# Fitting a minibinder to an ArnR1-like winged helix domain

The binder covers a largely hydrophobic surface, formed by one face of the target's last helix, the loop that follows it and part of an earlier helix, with charged residues along the rim. The target is an ArnR1-like winged helix-turn-helix domain-containing protein from Nitrososphaerota.

Target sequence: MARKVISQSKEKRSRMELYYAVLNAMRIELIDNETVRPTRIQFLVGTSYDKLTTYFTELEEKNLIVTDPLILTEKGKKFLKEYDRIDELTKKLGIKFFQDD

Starting minibinder, 94 residues: MAKFSKSDKELIRELFKRLENLLDLDPRLNFRVMLRSMRNLYKFLKNGPKDPEDRRKVVKEIKRLAKEFVKHYKRKMKKKKKKKKKKKKKKKKQ

Predicted starting complex, target first:
């Protein structure tokens, strides 16, 4: 029985991180396409098709995406923008405070 | 080590503003992002400013902002429940 909970947690992204990964993959796919192909998102995210289908359902319920066609909503685009900024800010705070010089 | 500066304070304040923006998009997800950000900031505080007074100032500010964020989240969840209840009631009468 595996006792490496931290290793499993790191390997298995949080639901928030998984949503971001899906939305970010959709953002990338939509650069060159009018709609998103689910198999492309599955490949980019690295998740099972059944899990991806669940994520799409949850994301649509939250109004972050629409299906048929599969695209980001304006809310979904804003989610990505805010998430990116939060990651940037936390890095700035960490880098600035942990640097000895 | 660097002092807890006015610009650091502004960065932390902007971080919490961005967490509130995410809250407006999805309150449940936003709360989890805030918890991760707080953990990262706590890790920073333990090894951050050399001056104990600056460490206390950073902790105090983060605690204050986290309290306000949780308050905001709770208010948003109460408003969301009332709005859904009103909508359901109005639809039934029509």
């Amino acid at each position: 029985m595996a006792r490496k909970v931290i290793s499993q947690s790191k390997e298995k992204r949080s639901r928030m991180e998984l949503y971001y990964a899906v939305l970010n993959a959709m953002r990338i796919e939509l650069i060159d396409n009018e709609t998103v192909r689910p198999t492309r998102i599955q490949f980019l995210v690295g998740t099972s098709y059944d899990k991806l289908t669940t994520y799409f359902t949850e994301l649509e319920e939250k109004n972050l995406i629409v299906t048929d066609p599969l695209i980001l909503t304006e809310k979904g685009k804003k989610f990505l923008k805010e998430y990116d900024r939060i990651d940037e800010l936390t890095k700035k705070l960490g880098i600035k405070f942990f640097q000895d010089d | 080590m660097a002092k807890f500066s006015k610009s650091d304070k502004e960065l932390i304040r902007e971080l919490f503003k961005r967490l509130e923006n995410l809250l407006d998009l999805d309150p449940r997800l936003n709360f989890r992002v805030m918890l991760r950000s707080m953990r990262n900031l706590y890790k920073f505080l333990k090894n951050g400013p050399k001056d104990p007074e600056d460490r206390r100032k950073v902790v105090k500010e983060i605690k204050r902002l986290a309290k306000e964020f949780v308050k905001h989240y709770k208010r948003k969840m109460k408003k969301k429940k009332k709005k859904k209840k009103k909508k359901k009631k109005k639809k039934k009468k029509q």

Binder helix 1 lies along target F79, E82, I86, L89 and L93, while helix 2 runs from target M16 to the loop around F97. Every structure and binding outcome here comes from computation, and none is measured. Each trial mutates the template, meaning the best design so far.

## Trial 1: K3D

K3D reverses the charge of a binder loop residue that has no lasting contact with the target. The predicted verdict is a large loss. The aspartate finds no partner either, so the contacts do not explain the result. The template stays.

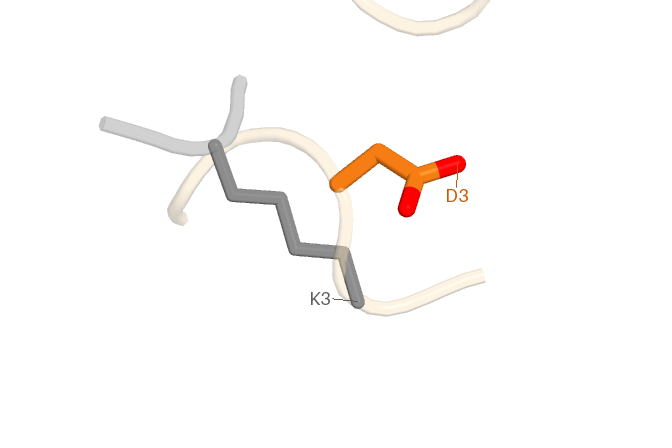
Binder K3D, with the old side chain gray and the new one orange; target residues, blue in close-ups, are too distant to appear. These views use one predicted model apiece and draw its polar contacts as dashes; only those that persist from model to model count as bonds in the text.

## Trial 2: S37G

Here S37G is examined, removing a helix 2 side chain that only grazes target I86. Predicted binding is enhanced, and the variant becomes the template.

G37 brushes target F97, and the binder shifts. Binder L19 and M34 now meet target F97, and binder V33 meets target F98. Binder D8 leaves target K96 and F97, and binder L15 leaves target L89. Glycine may make room for the target's aromatic loop to settle between the helices.

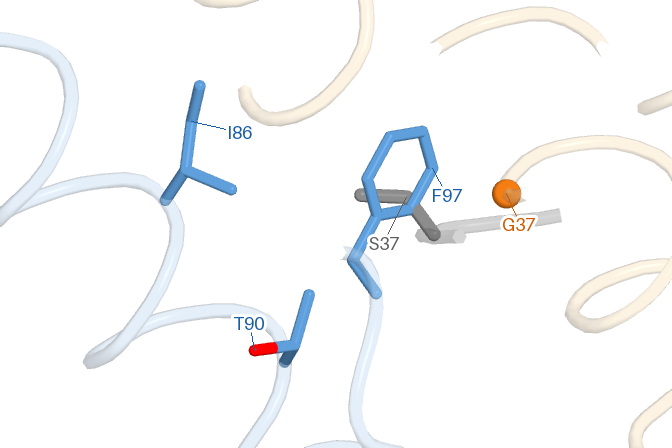
Binder S37G with target I86, T90 and F97.

## Trial 3: R18K/R36F

Binder R18 forms a salt bridge with target E82 and lies against I86 and the like-charged R85, while binder R36 pairs with target D100. With R18K/R36F in place, the binder is predicted to hold the target far more loosely. No reliable pose emerges. Disturbed charge pairing is a plausible cause, but neither mutation can be singled out. The template keeps both arginines.

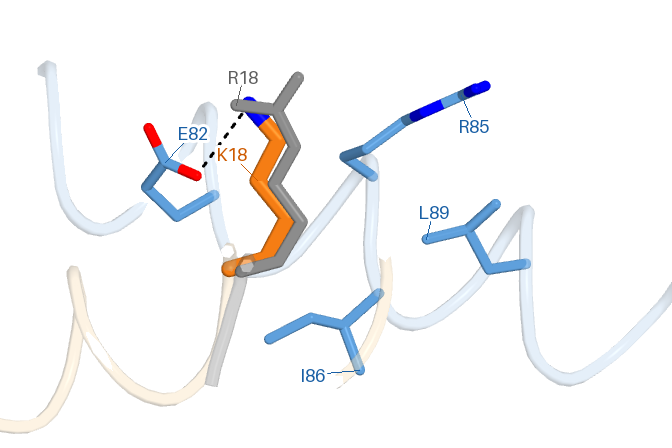
Binder R18K with target E82, R85, I86 and L89.

## Trial 4: E14I

E14I replaces a helix 1 glutamate that rests against target L89. The mutation is expected to lower affinity and is dropped. Isoleucine touches the same leucine, so the contacts offer no clear explanation. A hydrophobic neighbor evidently does not guarantee that a hydrophobic replacement will help.

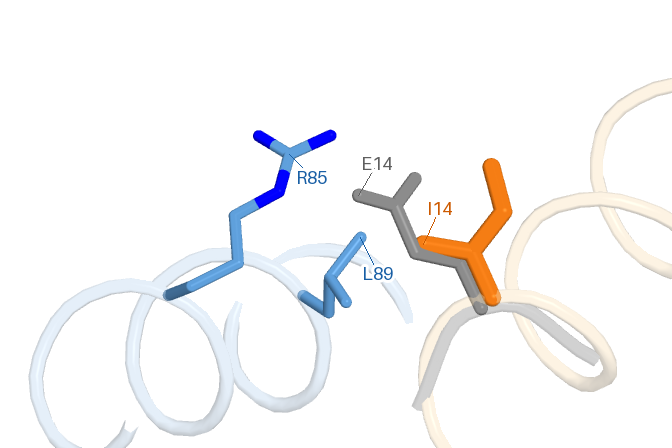
Binder E14I with target R85 and L89.

## Trial 5: L22I/L29T

Binder L22 contacts target F79, E82, I86 and F98, and binder L29 contacts target M16 and Y19. L22I/L29T improves modelled binding and enters the template.

I22 trades target F98 for M16 and Y83. T29 keeps the leucine's partners, adds target R15 and hydrogen-bonds to target K62. Elsewhere, binder M34 reaches target M16, and binder R36 bonds to the backbone of target F98. Better hydrophobic fit and a hydroxyl at the polar rim may both contribute, though their shares cannot be separated.

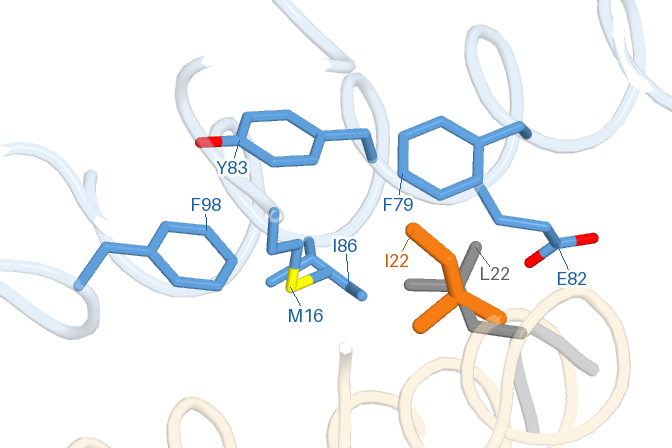
Binder L22I with target M16, F79, E82, Y83, I86 and F98.

## Trial 6: M1D/V33I

M1D/V33I changes binder M1, which skims target L93, and binder V33, which sits against target M16 and F98. Computed affinity falls sharply relative to the template, which is retained.

D1 has no stable contact, I33 adds target F97, and binder T29 loses target R15. The larger isoleucine might crowd this region, but the new N-terminal charge could also be responsible.

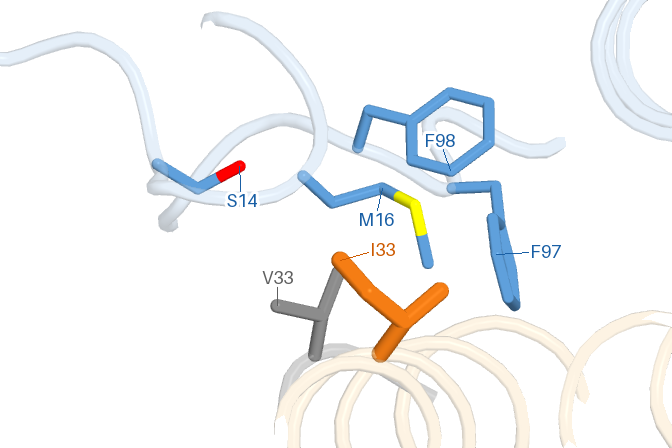
Binder V33I with target S14, M16, F97 and F98.

## Trial 7: L11N/N40K

Binder L11 touches target L89, K92 and L93, while binder N40 hydrogen-bonds to the backbone of target K96, F97 and Q99. For L11N/N40K, the predicted verdict is a gain, and both mutations carry forward.

N11 retains only target L89. K40 keeps the backbone bonds to target K96 and Q99 and adds a salt bridge to D101. A long, positive side chain plausibly suits the target's acidic tail, although its effect is not isolated.

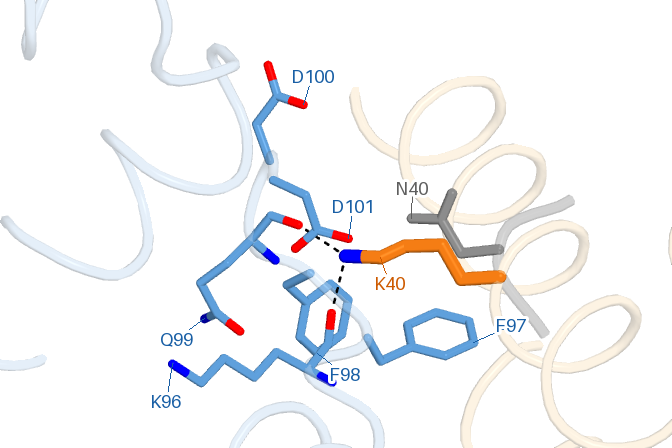
Binder N40K with target K96 through D101.

## Trial 8: E14I

E14I is examined on the updated template, where binder E14 touches target L89 and also forms a salt bridge with target R85. Predicted binding is greatly diminished, so glutamate stays.

I14 keeps the leucine contact but cannot pair with arginine. Binder I22 also loses target F79, and binder L25 loses target K78. The missing bridge and looser helix 1 packing may explain the heavier penalty on this template.

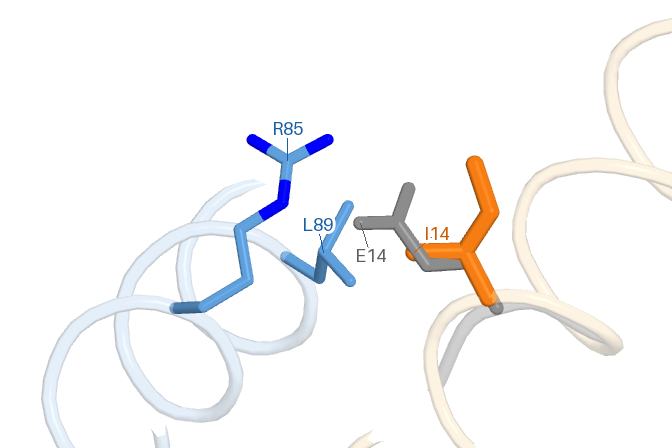
Binder E14I beside target R85 and L89.

## Trial 9: M34L/L41K

On helix 2, M34 leans on target M16 and L41 on target I95. Once M34L/L41K is introduced, the binder is expected to bind much more weakly, so the template stands. The variant cannot be placed with confidence. A charge facing hydrophobic target I95 seems likelier to disrupt the interface than a conservative change to leucine, but this trial alone cannot tell.

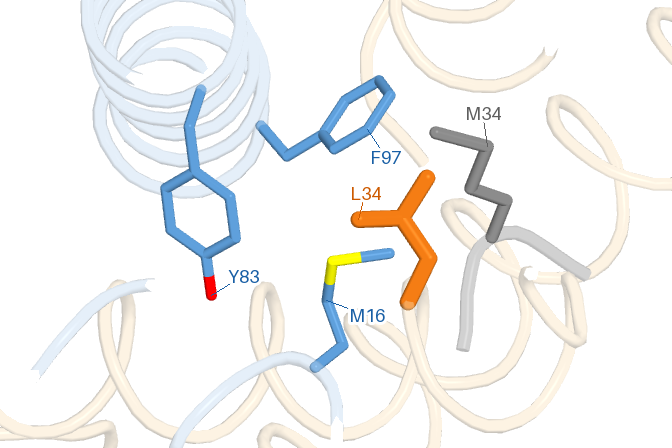
Binder M34L with target M16, Y83 and F97.

## Trial 10: F44H

F44H alters a helix 2 ring that covers target L93, G94 and I95. It is expected to raise affinity and joins the template.

Histidine stays against target G94 and I95 and hydrogen-bonds to the backbone of L93, a residue that binder L41 now contacts too. Helix ends expose backbone carbonyls, so a ring that can donate a hydrogen bond probably suits this spot.

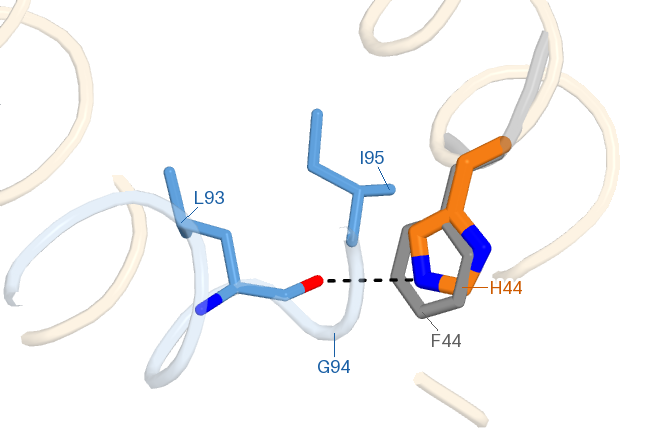
Binder F44H with target L93, G94 and I95.

## Trial 11: R18H/L35M

Binder R18 still pairs with target E82 and lies along R85 and I86, whereas binder L35 has no regular partner. R18H/L35M hardly moves predicted binding and is not adopted.

H18 preserves the packing and hydrogen-bonds to target E82, as binder N21 now does. Binder N11 and I12 lose target L89 and L93, respectively. The hydrogen bonds may compensate for the lost salt bridge.

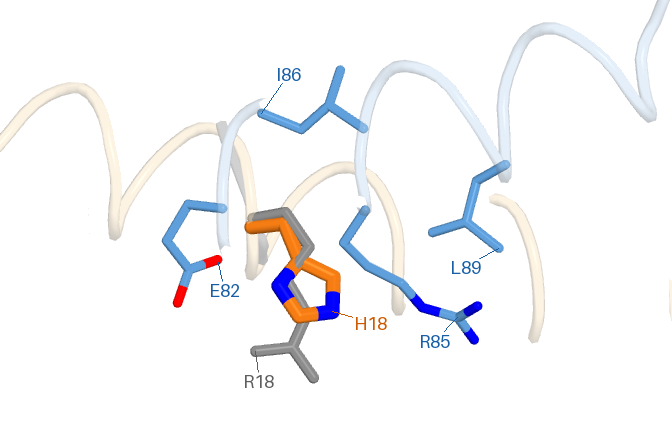
Binder R18H with target E82, R85, I86 and L89.

## Trial 12: K3D/M34L

K3D/M34L revisits binder K3, still without a steady contact, and binder M34, now against target M16, F97 and F98. Computed affinity roughly matches that of the template, which is kept.

L34 holds the same partners, pointing to L41K as the likely problem in trial 9. D3 again contacts nothing consistently, so its earlier penalty appears to depend on the surrounding design.

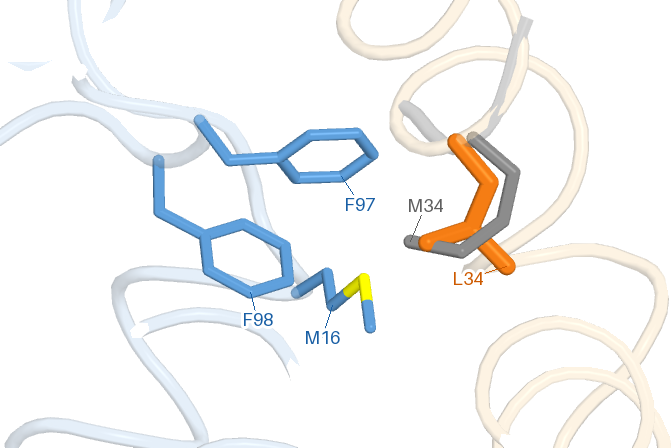
Binder M34L with target M16, F97 and F98.

## Trial 13: E14I

E14I returns on a template where binder E14 touches target L89 without a salt bridge. The predicted verdict is neutral, and the template is unchanged.

I14 only grazes target L89, binder N11 loses that residue, and binder N21 gains a hydrogen bond to target E82. Having no bridge to lose may help, but that was also true in trial 4, so the explanation is incomplete.

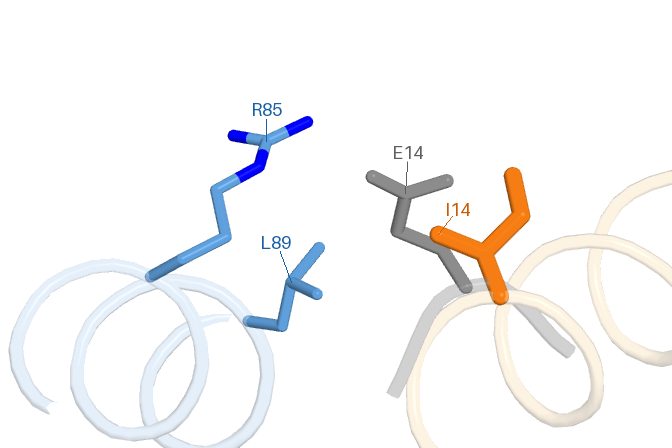
Binder E14I near target R85 and L89.

## Trial 14: L15K/I22G

Here L15K/I22G is examined. Binder L15 contacts target I86 and T90, and binder I22 nestles among target M16, F79, E82, Y83 and I86. Predicted binding is severely diminished, and the pair is discarded. There is no trustworthy pose to inspect, but burying a charge, opening a cavity or weakening helix 1 with glycine could each be costly.

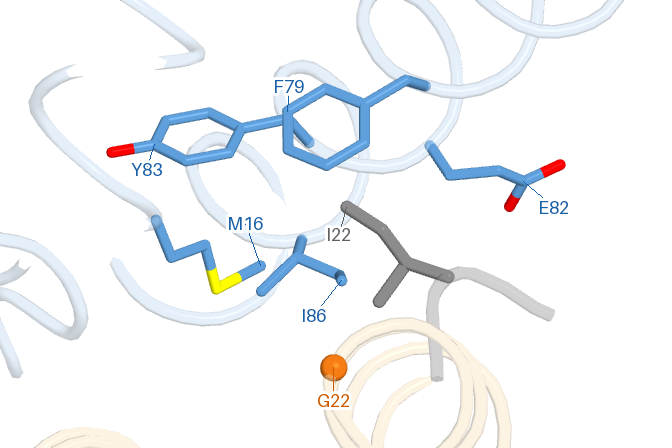
Binder I22G, laid onto the template's pose, with target M16, F79, E82, Y83 and I86.

## Trial 15: K83E

K83E reverses a charge on binder helix 3, at a position with no persistent target contact. With this mutation, the binder is predicted to bind about as before. Glutamate also stays out of the interface, which probably explains the indifference. The template keeps lysine.

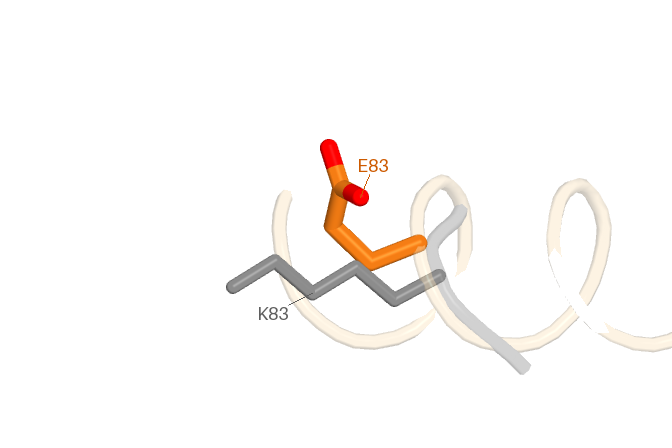
Binder K83E, with no target residue near enough to draw.

## Trial 16: L25S/L45F

Binder L25 lies against target K75, K78 and F79, while binder L45 just reaches target L93. L25S/L45F is expected to lower affinity substantially and is set aside. No dependable pose results. Serine may be too small and polar to cover the target's ring and lysine stems, or phenylalanine may be too bulky for its site.

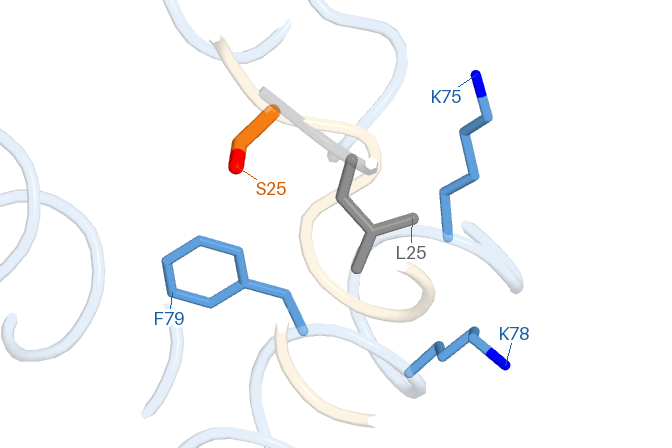
Binder L25S, laid onto the template's pose, with target K75, K78 and F79.

## Trial 17: D8A/I12V

D8A/I12V shortens two helix 1 residues: D8, which brushes target L93, and I12, which rests on it. The pair makes little difference to modelled binding and is not kept. Both contacts persist, and the backbone of binder L25 gains a hydrogen bond to target K75. This end of the helix seems tolerant.

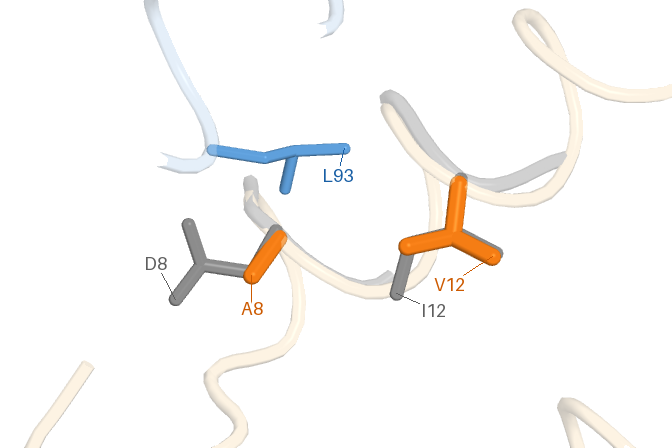
Binder D8A/I12V with target L93.

## Trial 18: I12M

I12M puts a flexible, unbranched side chain where binder I12 meets target L93. Computed affinity is about level with the template, which stays. Methionine makes only a glancing contact with that leucine, suggesting that close packing here contributes little.

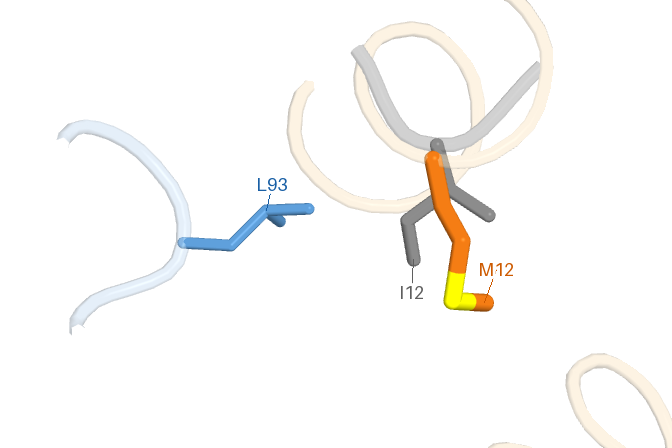
Binder I12M with target L93.

## What this target wants from a binder

The best design is the template from trial 10, carrying L11N/L22I/L29T/S37G/N40K/F44H. It is predicted to bind far better than the starting design, with a confidently modelled interface.

Final sequence: MAKFSKSDKENIRELFKRLENILDLDPRTNFRVMLRGMRKLYKHLKNGPKDPEDRRKVVKEIKRLAKEFVKHYKRKMKKKKKKKKKKKKKKKKQ

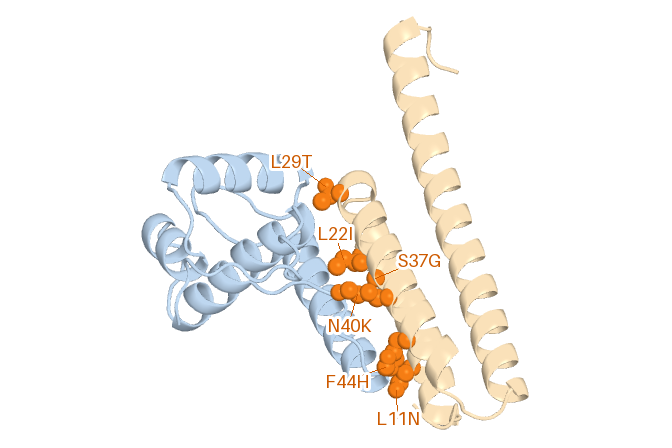
The final complex, with the target pale blue, the binder pale orange and side chains that differ from the start as orange spheres.

The predictions favor a hydrophobic center. Binder L15, L19, I22 and L25 cover the stripe around target F79 and I86. Binder V33 and M34 (or leucine at 34) meet target M16 and the aromatic loop, and binder L41 covers target L93 and I95. Glycine is preferred to serine at binder position 37, beside that loop.

At the rim, they favor polar side chains with specific partners: binder R18 with target E82, binder D26 and T29 with target K62, binder R36 with target E17, and binder K40 and H44 with the target's backbone. Binder positions 8, 12, 35 and 83 appear to tolerate the mutations tried.

The predictions argue against placing charges or very small residues at the hydrophobic positions, although that evidence comes from paired mutations. They also favor keeping binder E14, since isoleucine there ranges from neutral to very harmful depending on the template.